Client: The target is an HTH domain-containing protein from Paracoccus, possibly just one domain of it, and the binder is a nanobody.

Target sequence: MPYEPNGPGWKRGATSADAAAKIAPRAETLRQMALDALRAAGEPMTADEIAARLRMDRLSIRPRISELKSAGRVVDSGQRGKTQAGKNAVRWRIAGAGGANHG

Starting nanobody: QVQLVESGGGLVQPGGSLRLSCAASGFTISDYLMSWVRQAPGEGFEWVSSINRRGDTFDGDSAKGRFTTSRDDAKNTLYLQMSNLQPEDTGVYYCATMGDPPSGPDFDSWGQGTQVTVSS

Co-folded model of the target and the binder:
């Protein structure tokens, strides 16, 4: 235990309330930006494609897409793409956008 | 030393305009995603707008059609031009840089905010 959590910022073992307050506005901002990116693209995208469009790290964006999926804000479009590593990945679309399939 | 200082807030009548500035030091703002966020009294934070490293802007519902986010790289300063302000726009406006690392400290810097009050 050569380091203590007394340094400035979030690694000091801050209480969950303090950490959540600082994290929640950031996470919500990224979720909203991901939705805006999907709207602007006009087509489904993988989480990594969304990250590329935002010019953000895929590891900053992937959890936001998981959160949006869990909240029902995005759904599997039925289309597939690739992760940055080349694995198959779901292309997501915004949930409830009229419900119609647009080919 | 990373520092963000917002300014340009004040009291304005409905329909008025304000230009907010965010002067940054200790880092180059064009290397990061920069955002405007606001908090109305007694409410949570609301995303207003962002600008990415390429200069592309992303607008929240409250900003669309009324607010313009821009960046002056020579002055290392972020701007929010607000027009047609309404009482529901009242709140403290913050600029923020978002850290972007899984491999390093999750760094998230906020200014102290600038008060915007829209009242007749």
């Amino acid at each position: 235990m050569p380091y203590e959590p007394n340094g400035p910022g979030w690694k000091r073992g801050a209480t969950s309330a303090d950490a959540a307050a600082k994290i929640a506005p950031r996470a919500e901002t990224l979720r909203q930006m991901a939705l805006d990116a999907l709207r602007a693209a006009g087509e489904p995208m993988t989480a990594d494609e969304i990250a590329a469009r935002l010019r953000m790290d895929r590891l900053s964006i992937r959890p936001r897409i998981s959160e949006l999926k869990s909240a029902g804000r995005v759904v599997d479009s039925g289309q597939r793409g690739k992760t940055q590593a080349g694995k198959n990945a779901v292309r997501w679309r915004i949930a409830g956008a009229g419900g119609a399939n647009h080919g | 030393q990373v520092q963000l200082v917002e300014s340009g807030g004040g009291l304005v009548q409905p329909g008025g305009s304000l230009r907010l500035s965010c002067a940054a030091s200790g880092f180059t703002i064009s290397d990061y995603l920069m955002s405007w966020v606001r908090q109305a009294p007694g409410e949570g934070f609301e995303w207003v707008s962002s600008i990415n490293r390429r200069g592309d802007t992303f607008d929240g519902d409250s900003a669309k059609g009324r607010f313009t986010t821009s960046r002056d790289d020579a002055k290392n300063t972020l701007y929010l031009q607000m027009s047609n302000l309404q009482p529901e726009d009242t709140g403290v406006y913050y600029c923020a840089t978002m850290g972007d690392p899984p491999s390093g400290p999750d760094f998230d810097s906020w200014g102290q905010g600038t008060q915007v009050t829209v009242s007749s």

How does this design sit on the target?

Consultant: The predictions give it no reliable placement. All structures and outcomes here are computed, not measured. Numbering runs sequentially along each chain, without an antibody scheme, and every replacement is in the binder.

Client: Would a variant with Asn52Gly in CDR2 and Gly99Glu in CDR3 outcompete the starting design?

Consultant: No, it is predicted to lose. One position gives up an amide and the other gains an acid, but neither design docks convincingly, so contacts cannot explain why.

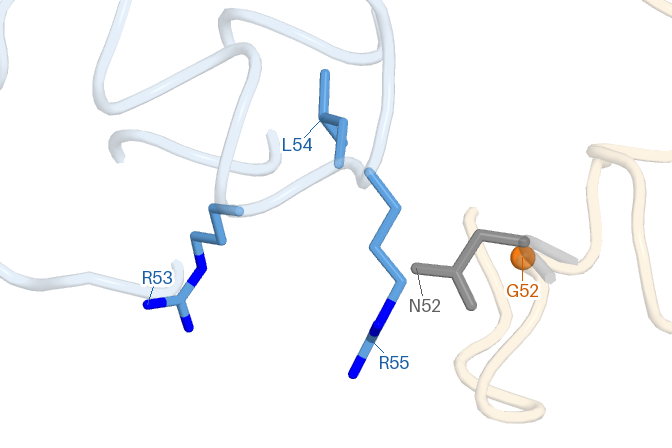
Asn52Gly near target Arg53, Leu54 and Arg55, with the old side chain gray, the new residue orange and the target blue. Throughout, dashed lines are the polar contacts of just the one model drawn; a bond that most other predictions lack is treated as absent in the text.

Client: Does Ser35Tyr in CDR1 with Phe58Arg in CDR2 improve binding?

Consultant: No, the prediction is a regression. A small hydroxyl side chain becomes bulky and an aromatic one becomes positive. With the placement unsettled, neither can be singled out.

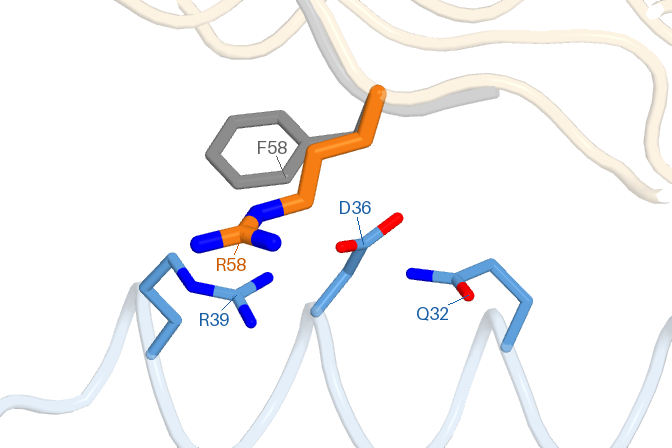
Phe58Arg near target Gln32, Asp36 and Arg39, with the old binder overlaid on the new pose.

Client: Which way do Ser35Glu and Asn52Glu together shift affinity?

Consultant: Downward, as modelled. Acids are costly to bury without a partner, though there is no trustworthy pose to show whether that happens here.

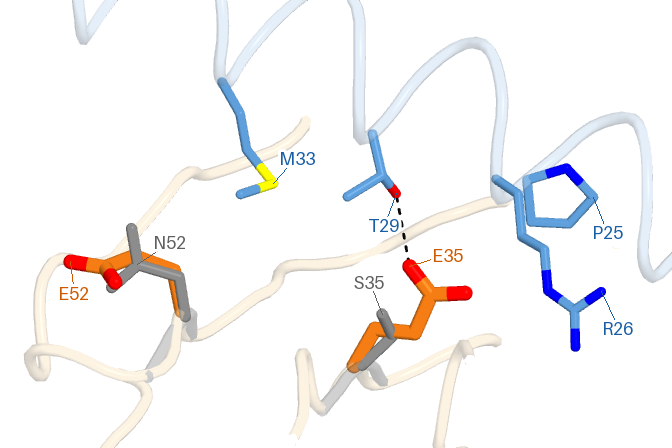
Asn52Glu and Ser35Glu near target Pro25, Arg26, Thr29 and Met33, with the old binder overlaid.

Client: Would Phe58Arg with Asp100Leu in CDR3 beat the start?

Consultant: No, it is expected to lose. The pair removes a ring and an acid and makes the binder more positive, while its position on the target stays uncertain.

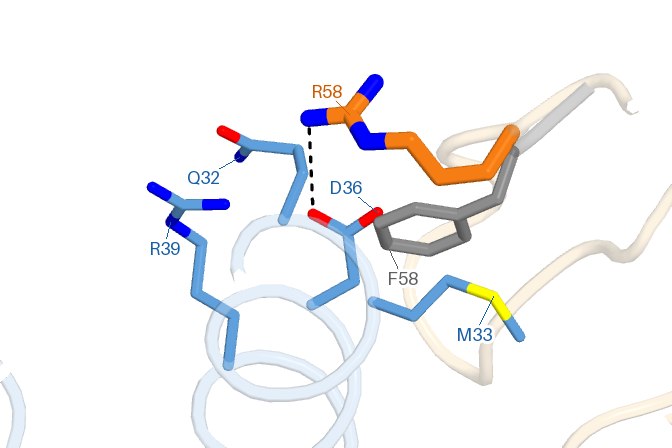
Phe58Arg near target Gln32, Met33, Asp36 and Arg39, with the old binder overlaid.

Client: Is Phe58Glu alone an improvement?

Consultant: No, predicted binding regresses. This time a single position is responsible. I infer that a hydrophobic ring suits it better than a charge, although no dependable contacts confirm that.

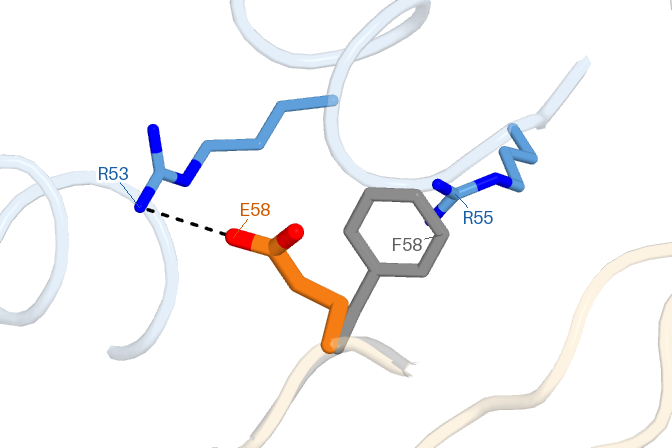
Phe58Glu near target Arg53 and Arg55, with the old binder overlaid.

Client: Where does affinity go with Ser50Ile and Arg53Gly, both in CDR2?

Consultant: It is predicted to drop. The loop gains a branched hydrocarbon and sheds a long positive side chain, without finding a definite site.

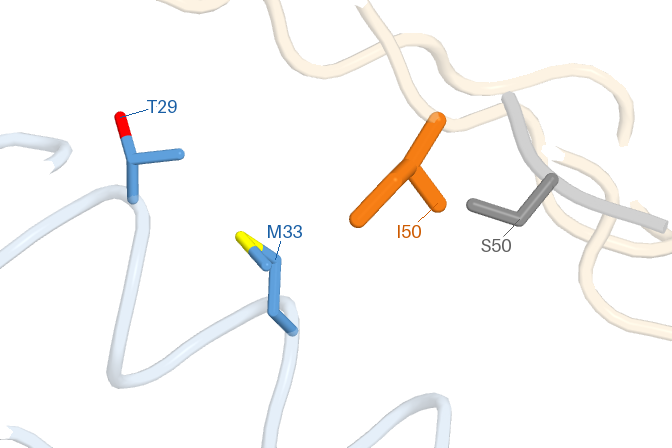
Ser50Ile near target Thr29 and Met33.

Client: Would Arg54Tyr with Phe58Val, also in CDR2, outcompete the start?

Consultant: No, the model has it losing. A ring replaces a charge at 54 and another ring disappears at 58. The docking is too uncertain to separate their effects.

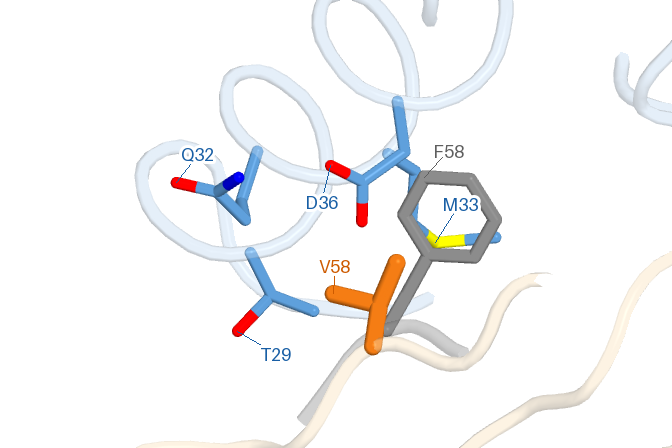
Phe58Val near target Thr29, Gln32, Met33 and Asp36, with the old binder overlaid.

Client: Does Met98Leu in CDR3 improve binding?

Consultant: No, computed binding is about the same. Both residues are hydrophobic and similar in size, which may be why. The pose remains unresolved.

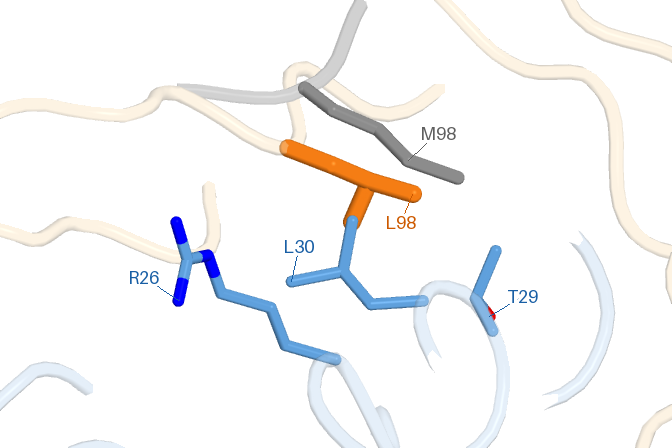
Met98Leu near target Arg26, Thr29 and Leu30.

Client: In which direction do Ser50Pro and Asp100Ser move affinity?

Consultant: Downward, by prediction. Proline restricts the backbone and removes a hydrogen-bond donor, while serine at 100 removes a charge. Either could matter, but no reliable interface tells us.

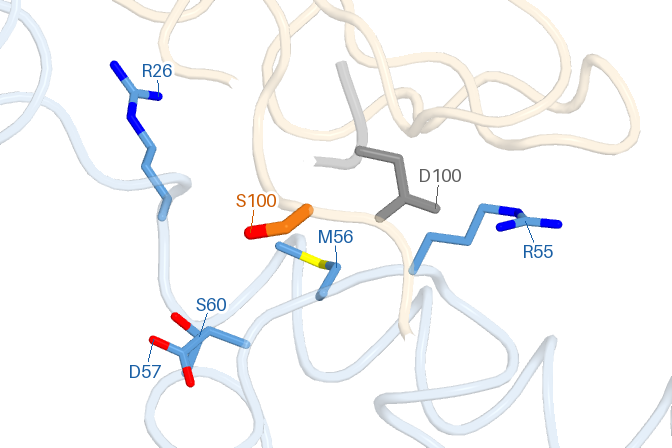
Asp100Ser near target Arg26, Arg55, Met56, Asp57 and Ser60.

Client: Would Arg53Leu with Phe58Ile win against the start?

Consultant: No, it is expected to lose, again without a settled placement. Isoleucine keeps 58 hydrophobic but lacks the flat ring, though the replacement at 53 could equally be responsible.

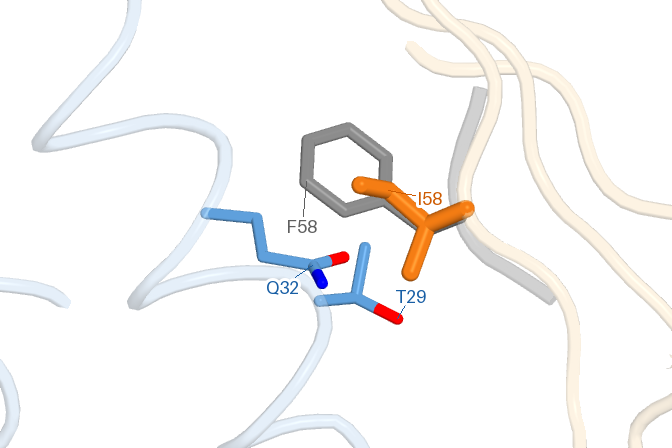
Phe58Ile near target Thr29 and Gln32, with the old binder overlaid.

Client: Are Ser50Val and Met98Trp together an improvement?

Consultant: No, they give a modelled regression. Both add hydrophobic bulk, which helps only where it fits, and no clear fit emerges. The starting design remains the current lead.

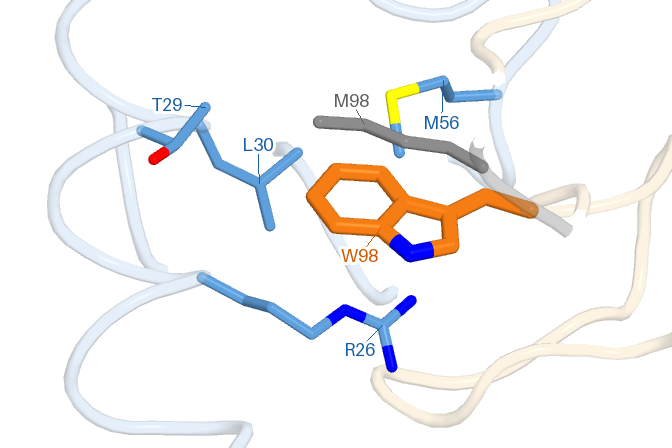
Met98Trp near target Arg26, Thr29, Leu30 and Met56.

Client: Which way does affinity shift with Asp59His in CDR2 and Pro102Ile in CDR3?

Consultant: Upward, in the prediction, so this variant becomes the current lead. The binder now has a recognizable pose, yet His59 makes no consistent target contact and Ile102 only grazes target Asp57. Those contacts hardly explain the gain. Losing an acid or freeing the loop might contribute.

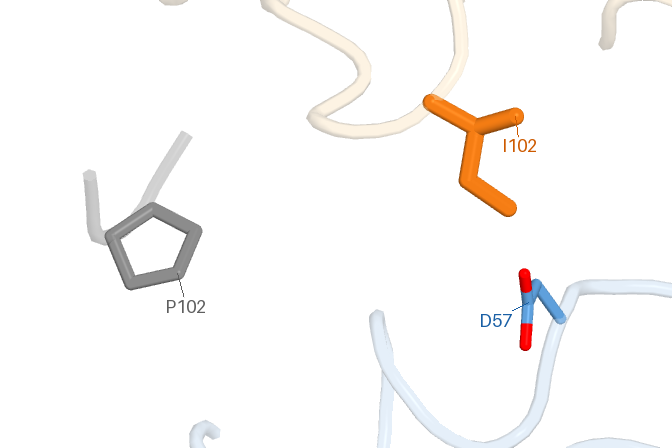
Pro102Ile near target Asp57, with the old binder overlaid.

Client: Would adding Met98Phe and Ile102Pro, which restores the original proline, outcompete the current lead?

Consultant: Yes, it is predicted to win, and both replacements carry forward. Phe98 rests against target Pro25, Arg26 and Thr29, as methionine did. Pro102 lies against target Asp57 and Leu59, where isoleucine only brushed Asp57.

The pose shifts too, bringing binder Asp100 against target Met56 and Asp57, with a hydrogen bond to the Asp57 backbone. A flat ring and a stiffer loop may seat CDR3 better, but the credit cannot be divided. The proline's return does suggest that His59 is the useful part of the preceding pair.

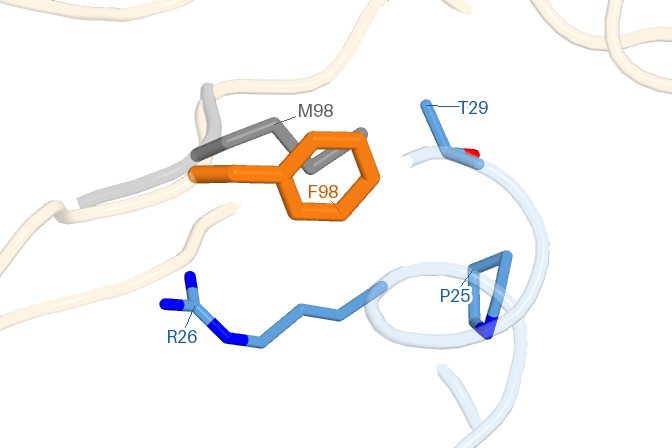
Met98Phe near target Pro25, Arg26 and Thr29, with the old binder overlaid.

Client: Does Arg54Tyr by itself improve on the current lead?

Consultant: Yes, predicted binding improves, and Tyr54 is kept. Binder Arg54 pressed against target Arg55, putting two positive charges together. Tyrosine keeps the packing without that charge, and binder Asp56 gains a salt bridge to Arg55.

Relieving the repulsion plausibly outweighs the packing lost by binder Asp100 against target Asp57, and by binder Pro102 against target Asp57 and Leu59. The earlier setback with this replacement may reflect its partner, Phe58Val, or the different background.

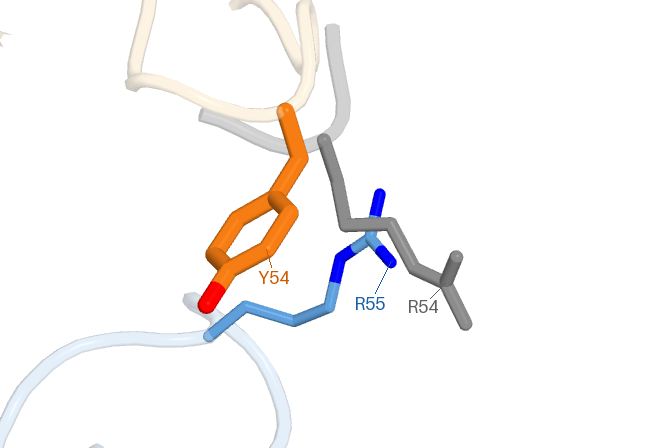
Arg54Tyr near target Arg55.

Client: Where do Met34Ser in CDR1 and Gly99Ala in CDR3 take affinity?

Consultant: Upward, as computed, making this variant the current lead. Gly99 only skimmed target Arg26, whereas Ala99 hydrogen-bonds to it through its own backbone. Position 34 has no steady contact before or after.

The pose moves, framework residues Val37 and Phe45 meet target Trp10, and binder Asp100 regains its packing against target Asp57. Alanine may steady the loop, but serine could also act indirectly, so the gain belongs to the pair.

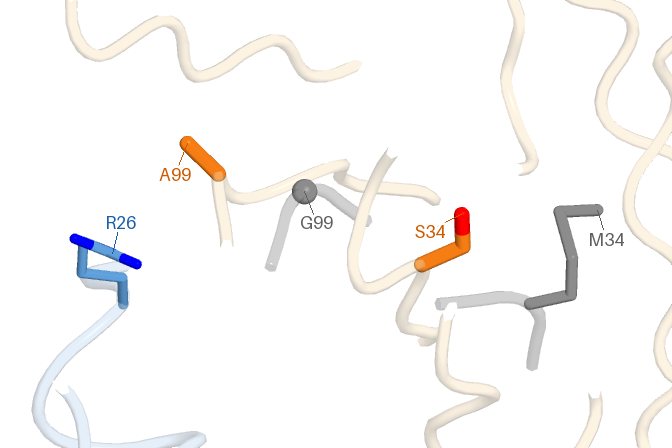
Gly99Ala and Met34Ser, with target Arg26.

Client: Would Tyr54Ile outcompete the current lead?

Consultant: Plausibly not. They look evenly matched in the predictions, so Tyr54 stays. Isoleucine also leans on target Arg55, although binder Asp100 loses its packing against target Asp57. This suggests that position 54 needs uncharged bulk, with no special requirement for a ring.

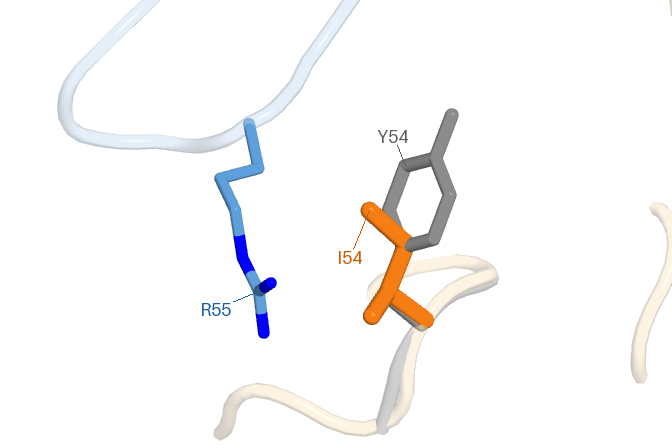
Tyr54Ile near target Arg55, with the old binder overlaid.

Client: Which design is best overall?

Consultant: The one carrying Met34Ser, Arg54Tyr, Asp59His, Met98Phe and Gly99Ala. Its predicted binding is far better than the start's, and its modelled interface is confident.

Final sequence: QVQLVESGGGLVQPGGSLRLSCAASGFTISDYLSSWVRQAPGEGFEWVSSINRYGDTFHGDSAKGRFTTSRDDAKNTLYLQMSNLQPEDTGVYYCATFADPPSGPDFDSWGQGTQVTVSS

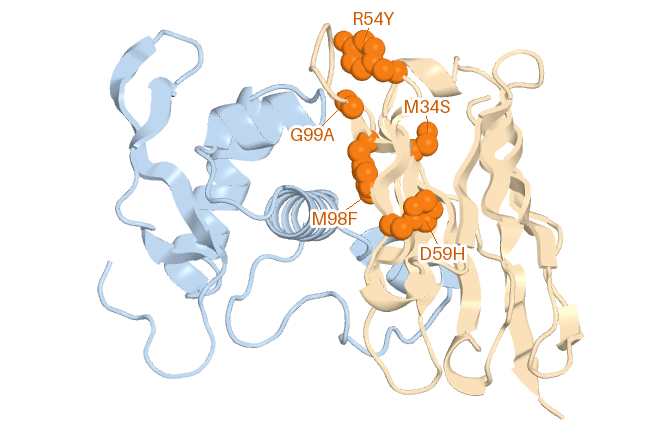
The whole final complex, with the target pale blue, the binder pale orange and side chains that differ from the start as orange spheres.

Client: What does this target want from a binder?

Consultant: The predictions favor a hydrophobic center with polar contacts around it. Binder Leu33, Trp47, Ser50 and Phe58 surround Met33 on a target helix, and Phe58 also reaches target Leu54, whose backbone hydrogen-bonds with binder Asn52. Binder Val37 and Phe45 provide a nonpolar surface for target Trp10.

In CDR3, the favored combination is Phe98 against target Pro25, Arg26 and Thr29, a small Ala99 bonding through its backbone to Arg26, and Asp100 hydrogen-bonding to target Ser60 and the Asp57 backbone. Binder Pro101 also rests on target Asp57.

Target Arg55 suits an uncharged, bulky residue at binder position 54 and an acid at 56. Binder Asp61 and Lys64 form salt bridges with target Arg39 and Asp36 respectively, although Asp61 also lies near the like-charged Asp36.

The predictions argue against a positive charge at binder position 54 and against giving up Phe58. Variants replacing binder Ser35, Ser50, Asn52, Arg53 or Asp100 also fare worse, but only in pairs and without a reliable pose, so those warnings are less certain.